Design review of a nanobody against a ChrB C-terminal domain-containing protein

The target is a bacterial ChrB C-terminal domain-containing protein, possibly one domain of a longer chain. Its site spans helices, strands and loops, and combines hydrophobic surface with an acidic loop.

Target sequence: MKWVTRAHVHVDRVACPWLISRFIDAQAEFIFVAEELVLEEIRKEGAIPFDIEDAELGHQEGQCSFISILKKYRIKDPAVWALAEVVNAADTDKMNENPFASGLEAIARGFSLTHPNDFENLEKQFPVYDALYAYFRLNKG

Starting binder, a nanobody (VHH) of 115 residues: QVQLQESGGGLVQAGGSLRLSCAVSGITFSTNDMYWYRQAPGKQRELVAIIFLKDRTLYADSAKGRFTISRDNTKNTVYLQMDNLKPEDTAVYYCNAFEGLEDYWGQGTQVTVSS

Predicted complex (target, then binder):
Amino acid sequence: MKWVTRAHVHVDRVACPWLISRFIDAQAEFIFVAEELVLEEIRKEGAIPFDIEDAELGHQEGQCSFISILKKYRIKDPAVWALAEVVNAADTDKMNENPFASGLEAIARGFSLTHPNDFENLEKQFPVYDALYAYFRLNKG
Amino acid sequence: QVQLQESGGGLVQAGGSLRLSCAVSGITFSTNDMYWYRQAPGKQRELVAIIFLKDRTLYADSAKGRFTISRDNTKNTVYLQMDNLKPEDTAVYYCNAFEGLEDYWGQGTQVTVSS
């Protein structure tokens, strides 16, 4: 499936591609475009929107898109839900609600500076998410 | 099972109006984005309109100003109000939604606009 969101990935727009590619769609192809071009990619490619204002896979009730995707696809993995708390805290500016949140946000900000191309950015950050998931697998079950 | 059923198509003169309906079951309708597509003979299926949550809408350029997508969560129904119809609007109209890794389509409803 093709998946579309706004360019310039940060926290939620890195985490969601990781979640989709690891747990939902092994054949996922990601499209990152300027906000005004998102409709065109949906029209042309049949791409599924994520982290788009008011979309079903977007922020809902003050929670990040990562959580909306977990709920939609009924993912129950406790380690993924532990990671979701980190992502949500980092993405919704609630750094004091999770001890890992400011670290994750700082890493995401740093990679935006060193790797401004979204695909290169994801390639570098996915191992960070793989490592956090493995850490939470050890501590959550 | 996800089911989408379009209705409201027909023959109409240019400048006329039609209202299409799509009844939806097998998904949580109030939390799903809903889509209208159309397919003219010999052409690829094309997006007409999207309705997101909280009634946020997007329209293809061909539909802007003439078509209005809306939803009624109490009836699990999405609508397409089509005004000032033109012969080039002649197509089979489909509603669409995603569930899992599958997109689901209705059977379509024919709209024919005569000059």
């Amino acid at each position: 499936m093709k998946w579309v969101t706004r360019a310039h990935v940060h926290v939620d727009r890195v985490a969601c591609p990781w979640l989709i590619s690891r747990f939902i769609d092994a054949q996922a192809e990601f499209i990152f475009v300027a906000e005004e071009l998102v409709l065109e990619e949906i029209r042309k490619e049949g791409a599924i929107p994520f982290d788009i204002e008011d979309a079903e896979l977007g922020h809902q009730e003050g929670q990040c898109s990562f959580i909306s995707i977990l709920k939609k696809y009924r993912i129950k993995d406790p380690a993924v839900w532990a990671l979701a708390e980190v992502v949500n805290a980092a993405d919704t500016d609630k750094m004091n609600e999770n001890p890992f949140a400011s670290g994750l946000e700082a890493i995401a900000r740093g990679f935006s500076l060193t790797h401004p191309n979204d695909f290169e950015n994801l390639e570098k950050q996915f191992p960070v998410y793989d490592a956090l998931y493995a850490y939470f697998r050890l501590n959550k079950g | 099972q996800v089911q989408l059923q379009e209705s409201g198509g027909g023959l109409v003169q240019a400048g006329g109006s039609l209202r299409l309906s799509c009844a939806v079951s097998g998904i949580t309708f109030s939390t799903n984005d809903m889509y209208w597509y159309r397919q003219a003979p010999g052409k690829q299926r094309e997006l007409v309109a999207i309705i997101f949550l909280k009634d946020r809408t997007l329209y293809a350029d061909s539909a802007k100003g003439r078509f209005t997508i809306s939803r009624d969560n109490t009836k699990n129904t999405v609508y397409l109000q089509m005004d000032n119809l033109k012969p080039e609007d002649t197509a089979v109209y489909y509603c669409n939604a995603f569930e899992g890794l599958e997109d689901y389509w209705g059977q379509g409803t024919q709209v024919t606009v005569s000059s």

In the starting model, the binder's CDR2 and its CDR1 residue D33 lie against the target's acidic loop, E53 to E56. Binder Y35, L47, I50 and L58 cover the helical surface around target L39 and I42. CDR3 reaches target M1, W3, I24, D25 and I48, and makes polar contacts with target K72 and Y73.

All structures and outcomes here are computed rather than measured, with each effect judged by comparing predicted interfaces. Each round mutates the parent sequence, meaning the best binder so far.

1. For the T31->V + R56->Y variant, binding to the target probably deteriorates sharply. In the parent, binder T31 only grazes target E56, while binder R56 lies against target E53 and D54 and hydrogen-bonds to the E53 backbone. The variant cannot be placed reliably, so its contacts are unknown. Losing a positive charge beside the acidic loop is a plausible cause, but the two mutations are not separated. Neither is kept.

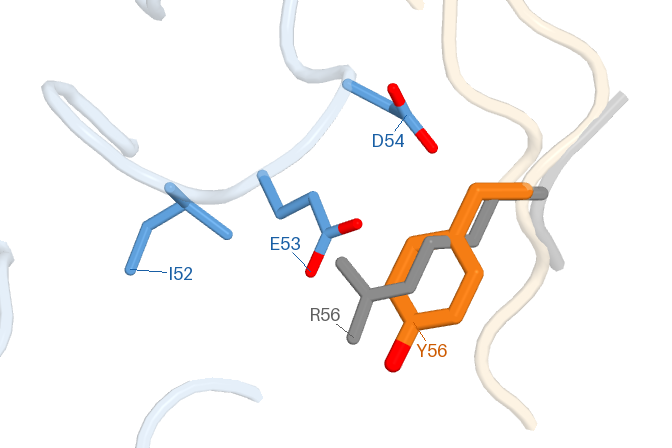
R56->Y beside target I52, E53 and D54, with the old side chain in gray, the new one in orange and target residues in blue. These views use one predicted model apiece and draw its polar contacts as dashes; some don't hold up in repeat predictions, and the text doesn't count them.

2. If T31->S is applied to the binder, binding is predicted to stay flat. Threonine skims target E56, and serine skims target E56 and K72. Elsewhere, binder F98 loses its contact with target M1. Serine retains the hydroxyl and drops a methyl group that appears to contribute little here. The parent sequence stays as it is.

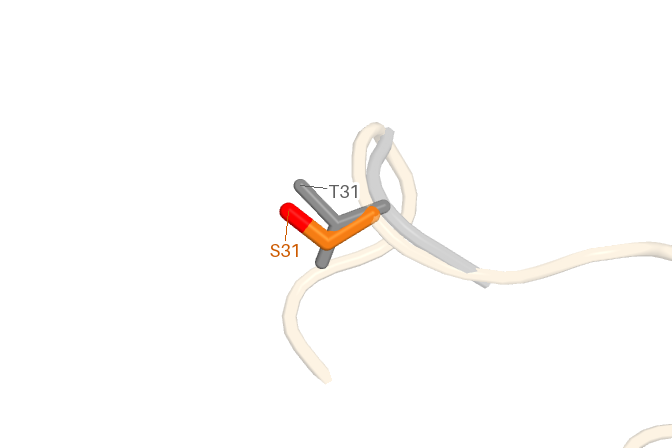
T31->S, with no target residue near enough to be drawn.

3. For binding to the target, L58->F is predicted to be detrimental. Leucine rests against target L39, whereas the phenylalanine variant has no dependable modelled arrangement. Both side chains are hydrophobic, so the likely difficulty is shape: a broad, rigid ring may fit this helical surface less well. L58 is retained.

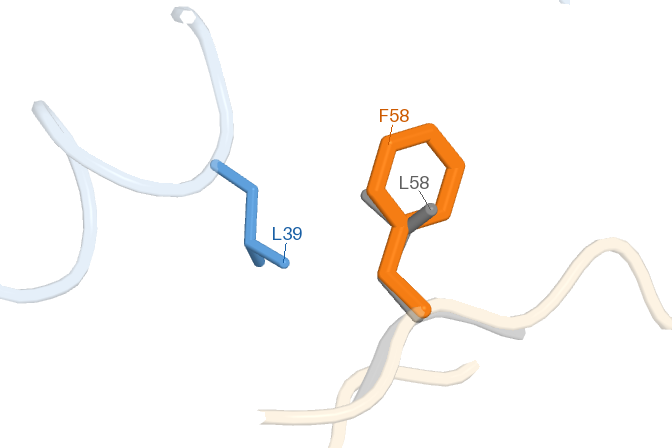
L58->F beside target L39.

4. For the R56->D variant, binding probably deteriorates severely. Arginine reaches the backbone of target E53 and lies along E53 and D54, and with aspartate the complex is too uncertain to read. Aspartate is much shorter, cannot donate the same hydrogen bond, and would put a negative charge beside acidic residues. Any of these could explain the loss, which here belongs to position 56 alone. The mutation is dropped.

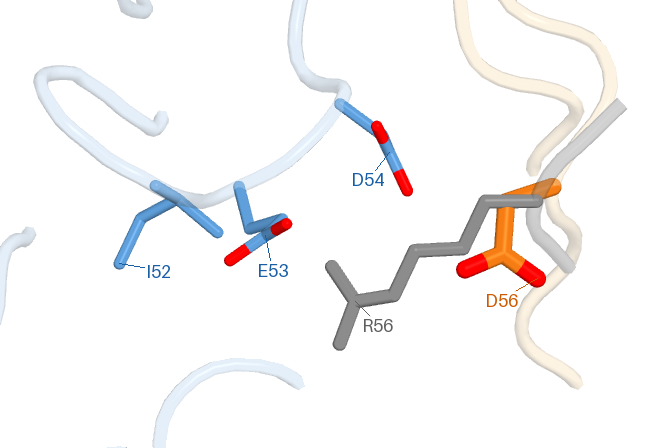
R56->D near target I52, E53 and D54.

5. With Y35->M applied, binding is expected to go down. Tyrosine packs against target I42, and no trustworthy placement emerges for the variant. Methionine is hydrophobic but flexible, and lacks both the ring and the hydroxyl. The result does not show which of those features matters. The parent sequence keeps Y35.

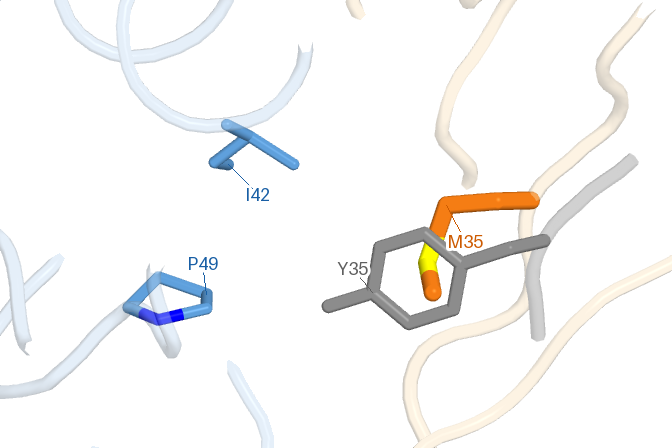
Y35->M next to target I42 and P49.

6. For predicted binding, T31->N + Y35->F is strongly detrimental. The parent's T31 has only a glancing contact with target E56, and its Y35 sits against target I42. The variant's contacts cannot be assigned. Phenylalanine preserves the ring, so the tyrosine hydroxyl may matter, although it shows no hydrogen bond to the target. The asparagine could also be responsible. Both mutations are discarded.

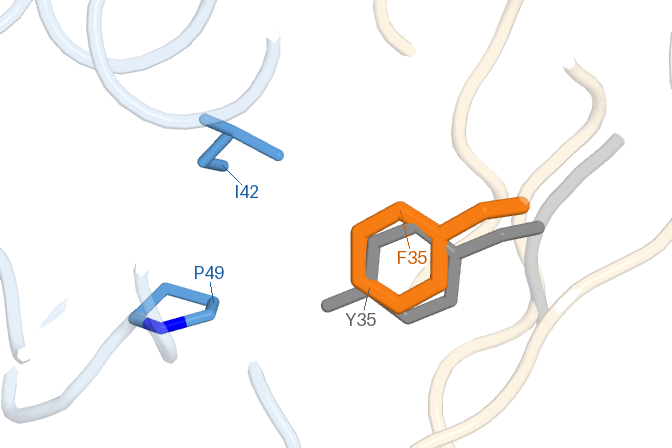
Y35->F next to target I42 and P49.

7. For the F52->K variant, binding probably falls steeply. The phenylalanine ring lies on target D54 and A55, while the lysine variant finds no convincing position on the target. A positive charge might seem suited to an acidic loop, but this spot appears to need a broad nonpolar face against the loop. F52 stays.

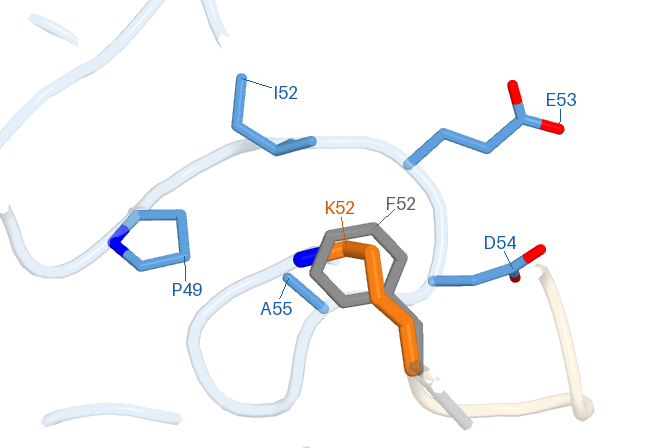
F52->K, overlaid on the parent's pose, with target P49, I52, E53, D54 and A55.

8. If F98->L is applied, binding is predicted to go up. In CDR3, phenylalanine contacts target M1 and I48, and leucine keeps only the contact with I48. The smaller branched side chain may settle more easily against that hydrophobic surface, but the contacts alone do not explain the gain. F98->L enters the parent sequence.

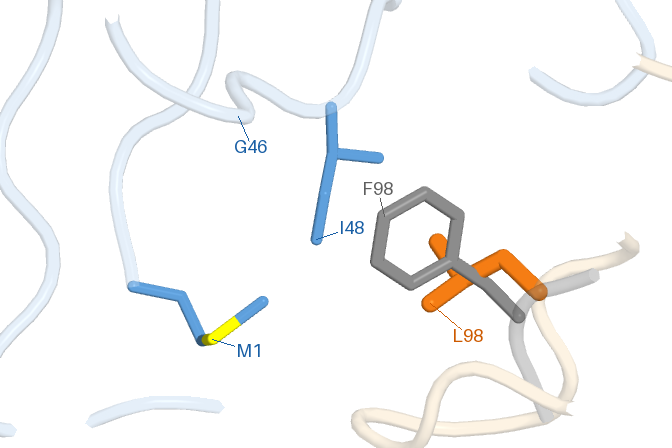
F98->L with target M1, G46 and I48.

9. For binding to the target, L53->R is computed to be detrimental. Leucine touches target D54, A55, E56 and Q60, and its backbone hydrogen-bonds to that of D54. Arginine preserves that bond and adds one to target Q60, but gives up packing against D54 and A55. Binder K54 also gains a backbone bond to target D54. In this parent, the new polar contacts may not repay the lost packing. The mutation is not carried forward.

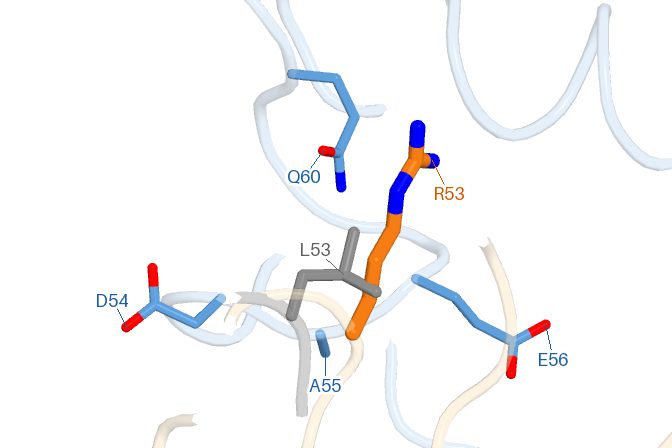
L53->R with target D54, A55, E56 and Q60.

10. For the K54->G + D103->F variant, binding probably improves. Binder K54 leans on target D54, where glycine makes no lasting contact. Binder D103 has no stable partner, whereas phenylalanine packs against target M1 and I48. Meanwhile, binder L53 loses its packing with target D54 and A55, and binder E99 loses its salt bridge to target K72. The added hydrophobic cover plausibly outweighs these losses, though neither mutation is tested alone. Both join the parent sequence.

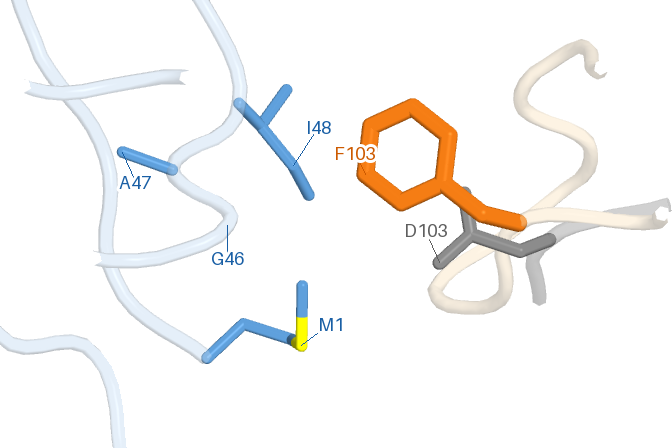
D103->F with target M1, G46, A47 and I48.

11. If Y35->F + R56->H is applied, binding is expected to drop a long way. In this parent, Y35 only brushes target I42 and P49, while R56 forms a salt bridge with target E53 on top of its hydrogen bond and packing. The variant yields no reliable complex. Histidine is shorter than arginine and mostly uncharged, so it probably cannot replace those interactions, and the missing tyrosine hydroxyl may add to the cost. The parent is unchanged.

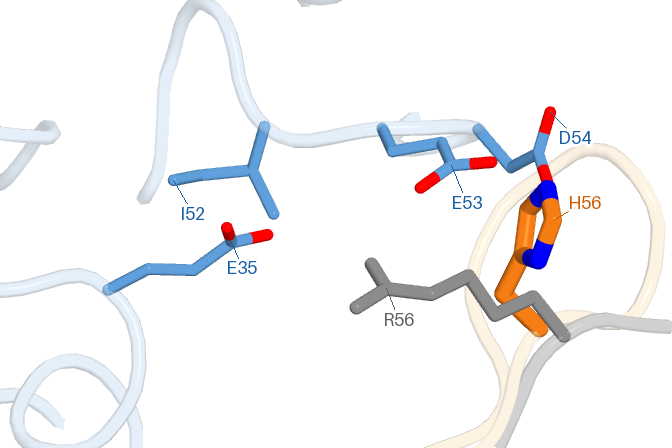
R56->H, overlaid on the parent's pose, with target E35, I52, E53 and D54.

12. For binding to the target, N32->K is predicted to be beneficial. Asparagine hydrogen-bonds to target K72, whereas lysine forms a salt bridge with target E56, despite sitting near the like charge of K72. Binder T31 gains a hydrogen bond to target K72, and binder L53 regains its contact with target A55. CDR1 thus adds a charge pair while still engaging K72, which probably outweighs the repulsion. N32->K is carried forward.

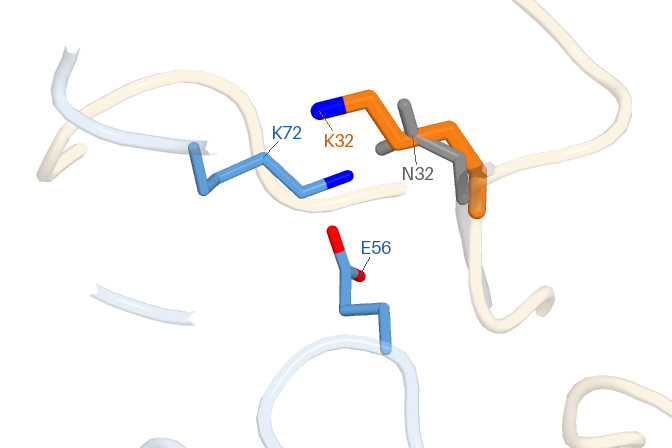
N32->K with target E56 and K72.

13. For the L53->R variant of the updated parent, binding probably persists unchanged. The backbone bond to target D54 and the contact with target E56 remain, while packing shifts from target A55 to Q60. Binder G54 gains a backbone bond to target D54. The exchange appears roughly even, and the contrast with round 9 suggests that its value depends on the surrounding sequence. The parent keeps L53.

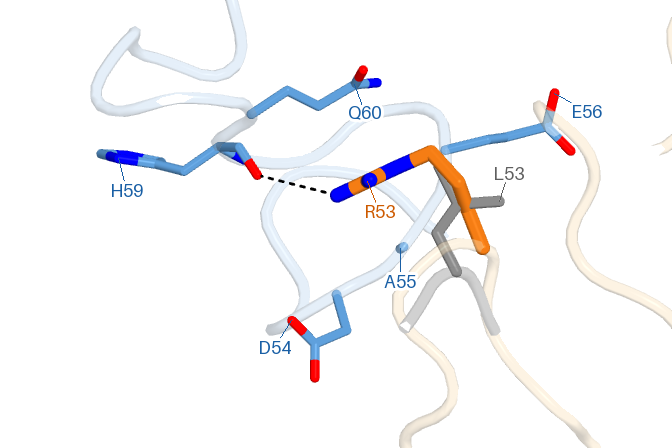
L53->R with target D54, A55, E56, H59 and Q60.

14. With F52->P + L58->V applied, modelled binding goes down sharply. Binder F52 spans target I52, D54 and A55, but proline reaches only D54. Valine, like leucine, contacts target L39. Binder G54 and R56 gain backbone hydrogen bonds to target D54, yet R56 loses its bond to the target E53 backbone. Binder L47 also parts from target I42, and binder L101 from target M1. Proline may both shrink the contact surface and reshape CDR2, although valine could share the blame. Neither is adopted.

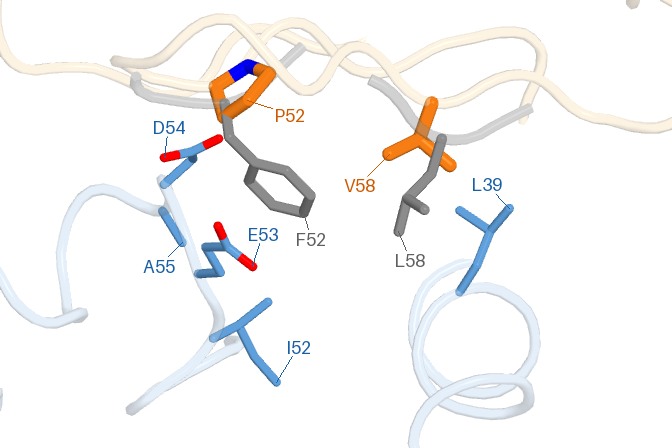
F52->P + L58->V with target L39, I52, E53, D54 and A55.

15. For predicted binding, T31->S is neutral on this parent. Threonine and serine both hydrogen-bond to target K72 through backbone and side chain. The shared hydroxyl appears sufficient for that interaction, with or without the methyl group. The parent sequence is left alone.

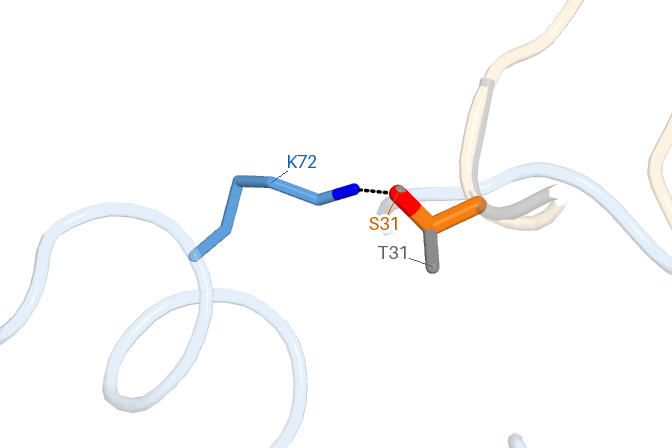
T31->S beside target K72.

16. For the T31->S + L53->R variant, binding probably improves. Serine maintains threonine's hydrogen bonds to target K72. Arginine keeps the backbone bond to target D54 and the contact with E56, and trades target A55 for Q60, while binder G54 gains a backbone bond to target D54. These are the same contacts seen in rounds 13 and 15, where each mutation alone is neutral, so they do not explain the joint gain. The pair enters the parent sequence.

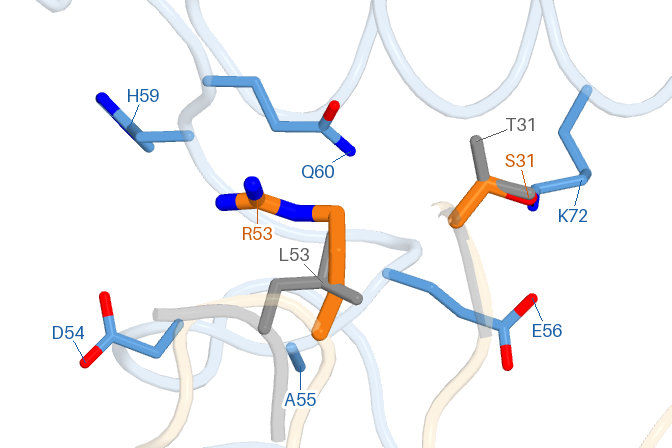
T31->S + L53->R with target D54, A55, E56, H59, Q60 and K72.

17. If F52->D + L58->M is applied, binding is predicted to fall heavily. The parent's F52 covers target I52, D54 and A55, and its L58 meets target L39. The variant's position on the target is unresolved. Aspartate removes the ring and brings a negative charge to an acidic loop, a likely cause that fits the other replacements of F52. The effect of methionine is not isolated. Both mutations are rejected.

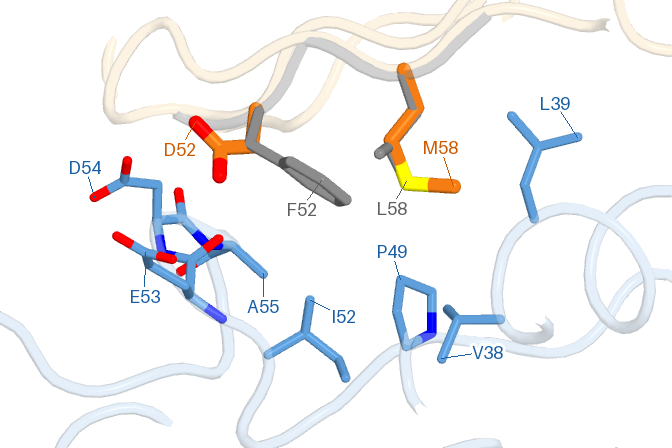
F52->D + L58->M, overlaid on the parent's pose, with target V38, L39, P49 and I52 through A55.

The best design overall comes from round 16 and carries T31->S + N32->K + L53->R + K54->G + F98->L + D103->F. Its predicted binding is far better than that of the starting nanobody, and its interface is modelled with confidence.

Final sequence: QVQLQESGGGLVQAGGSLRLSCAVSGITFSSKDMYWYRQAPGKQRELVAIIFRGDRTLYADSAKGRFTISRDNTKNTVYLQMDNLKPEDTAVYYCNALEGLEFYWGQGTQVTVSS

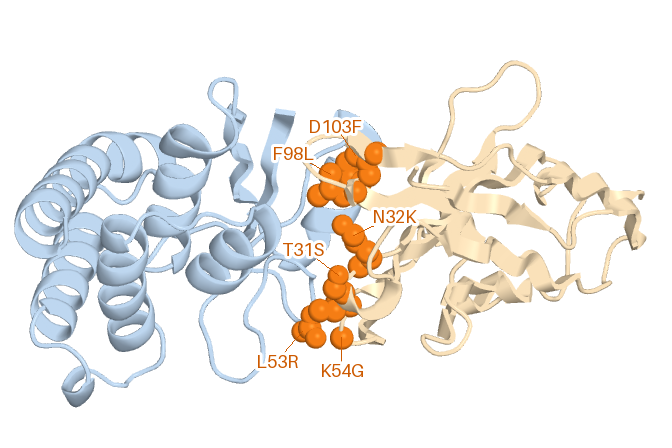
The whole final complex, with the target in pale blue, the binder in pale orange and the side chains that differ from the start as orange spheres.

At the target's acidic loop, the predictions favor an aromatic ring alongside well-placed positive charges. Binder F52 supplies the ring against target I52, D54 and A55. Binder R56 forms salt bridges with target E35 and E53 in the final model, and binder K32 pairs with target E56. A small hydroxyl side chain at binder position 31 engages target K72, with S31 and R53 favored only as a pair. Binder D33, R53 and G54 add hydrogen bonds to the loop's backbone.

On the hydrophobic surfaces, the predictions favor binder L98 against target I48, and binder F103, tested only together with G54, against target M1 and I48. They also favor keeping binder Y35 by target I42 and binder L58 by target L39. Binder D33, L47, I50, G100 and L101 contact the target too, but their preferences are untested.

The predictions argue against a charged residue or proline at binder position 52, any of the tested replacements for R56, methionine at 35 and phenylalanine at 58. Phenylalanine at 35 is also suspect, although it, like several of the changes at 52 and 56, appears only alongside another mutation. Positive charge is best placed where it can reach a target carboxylate without displacing the nonpolar packing of binder F52.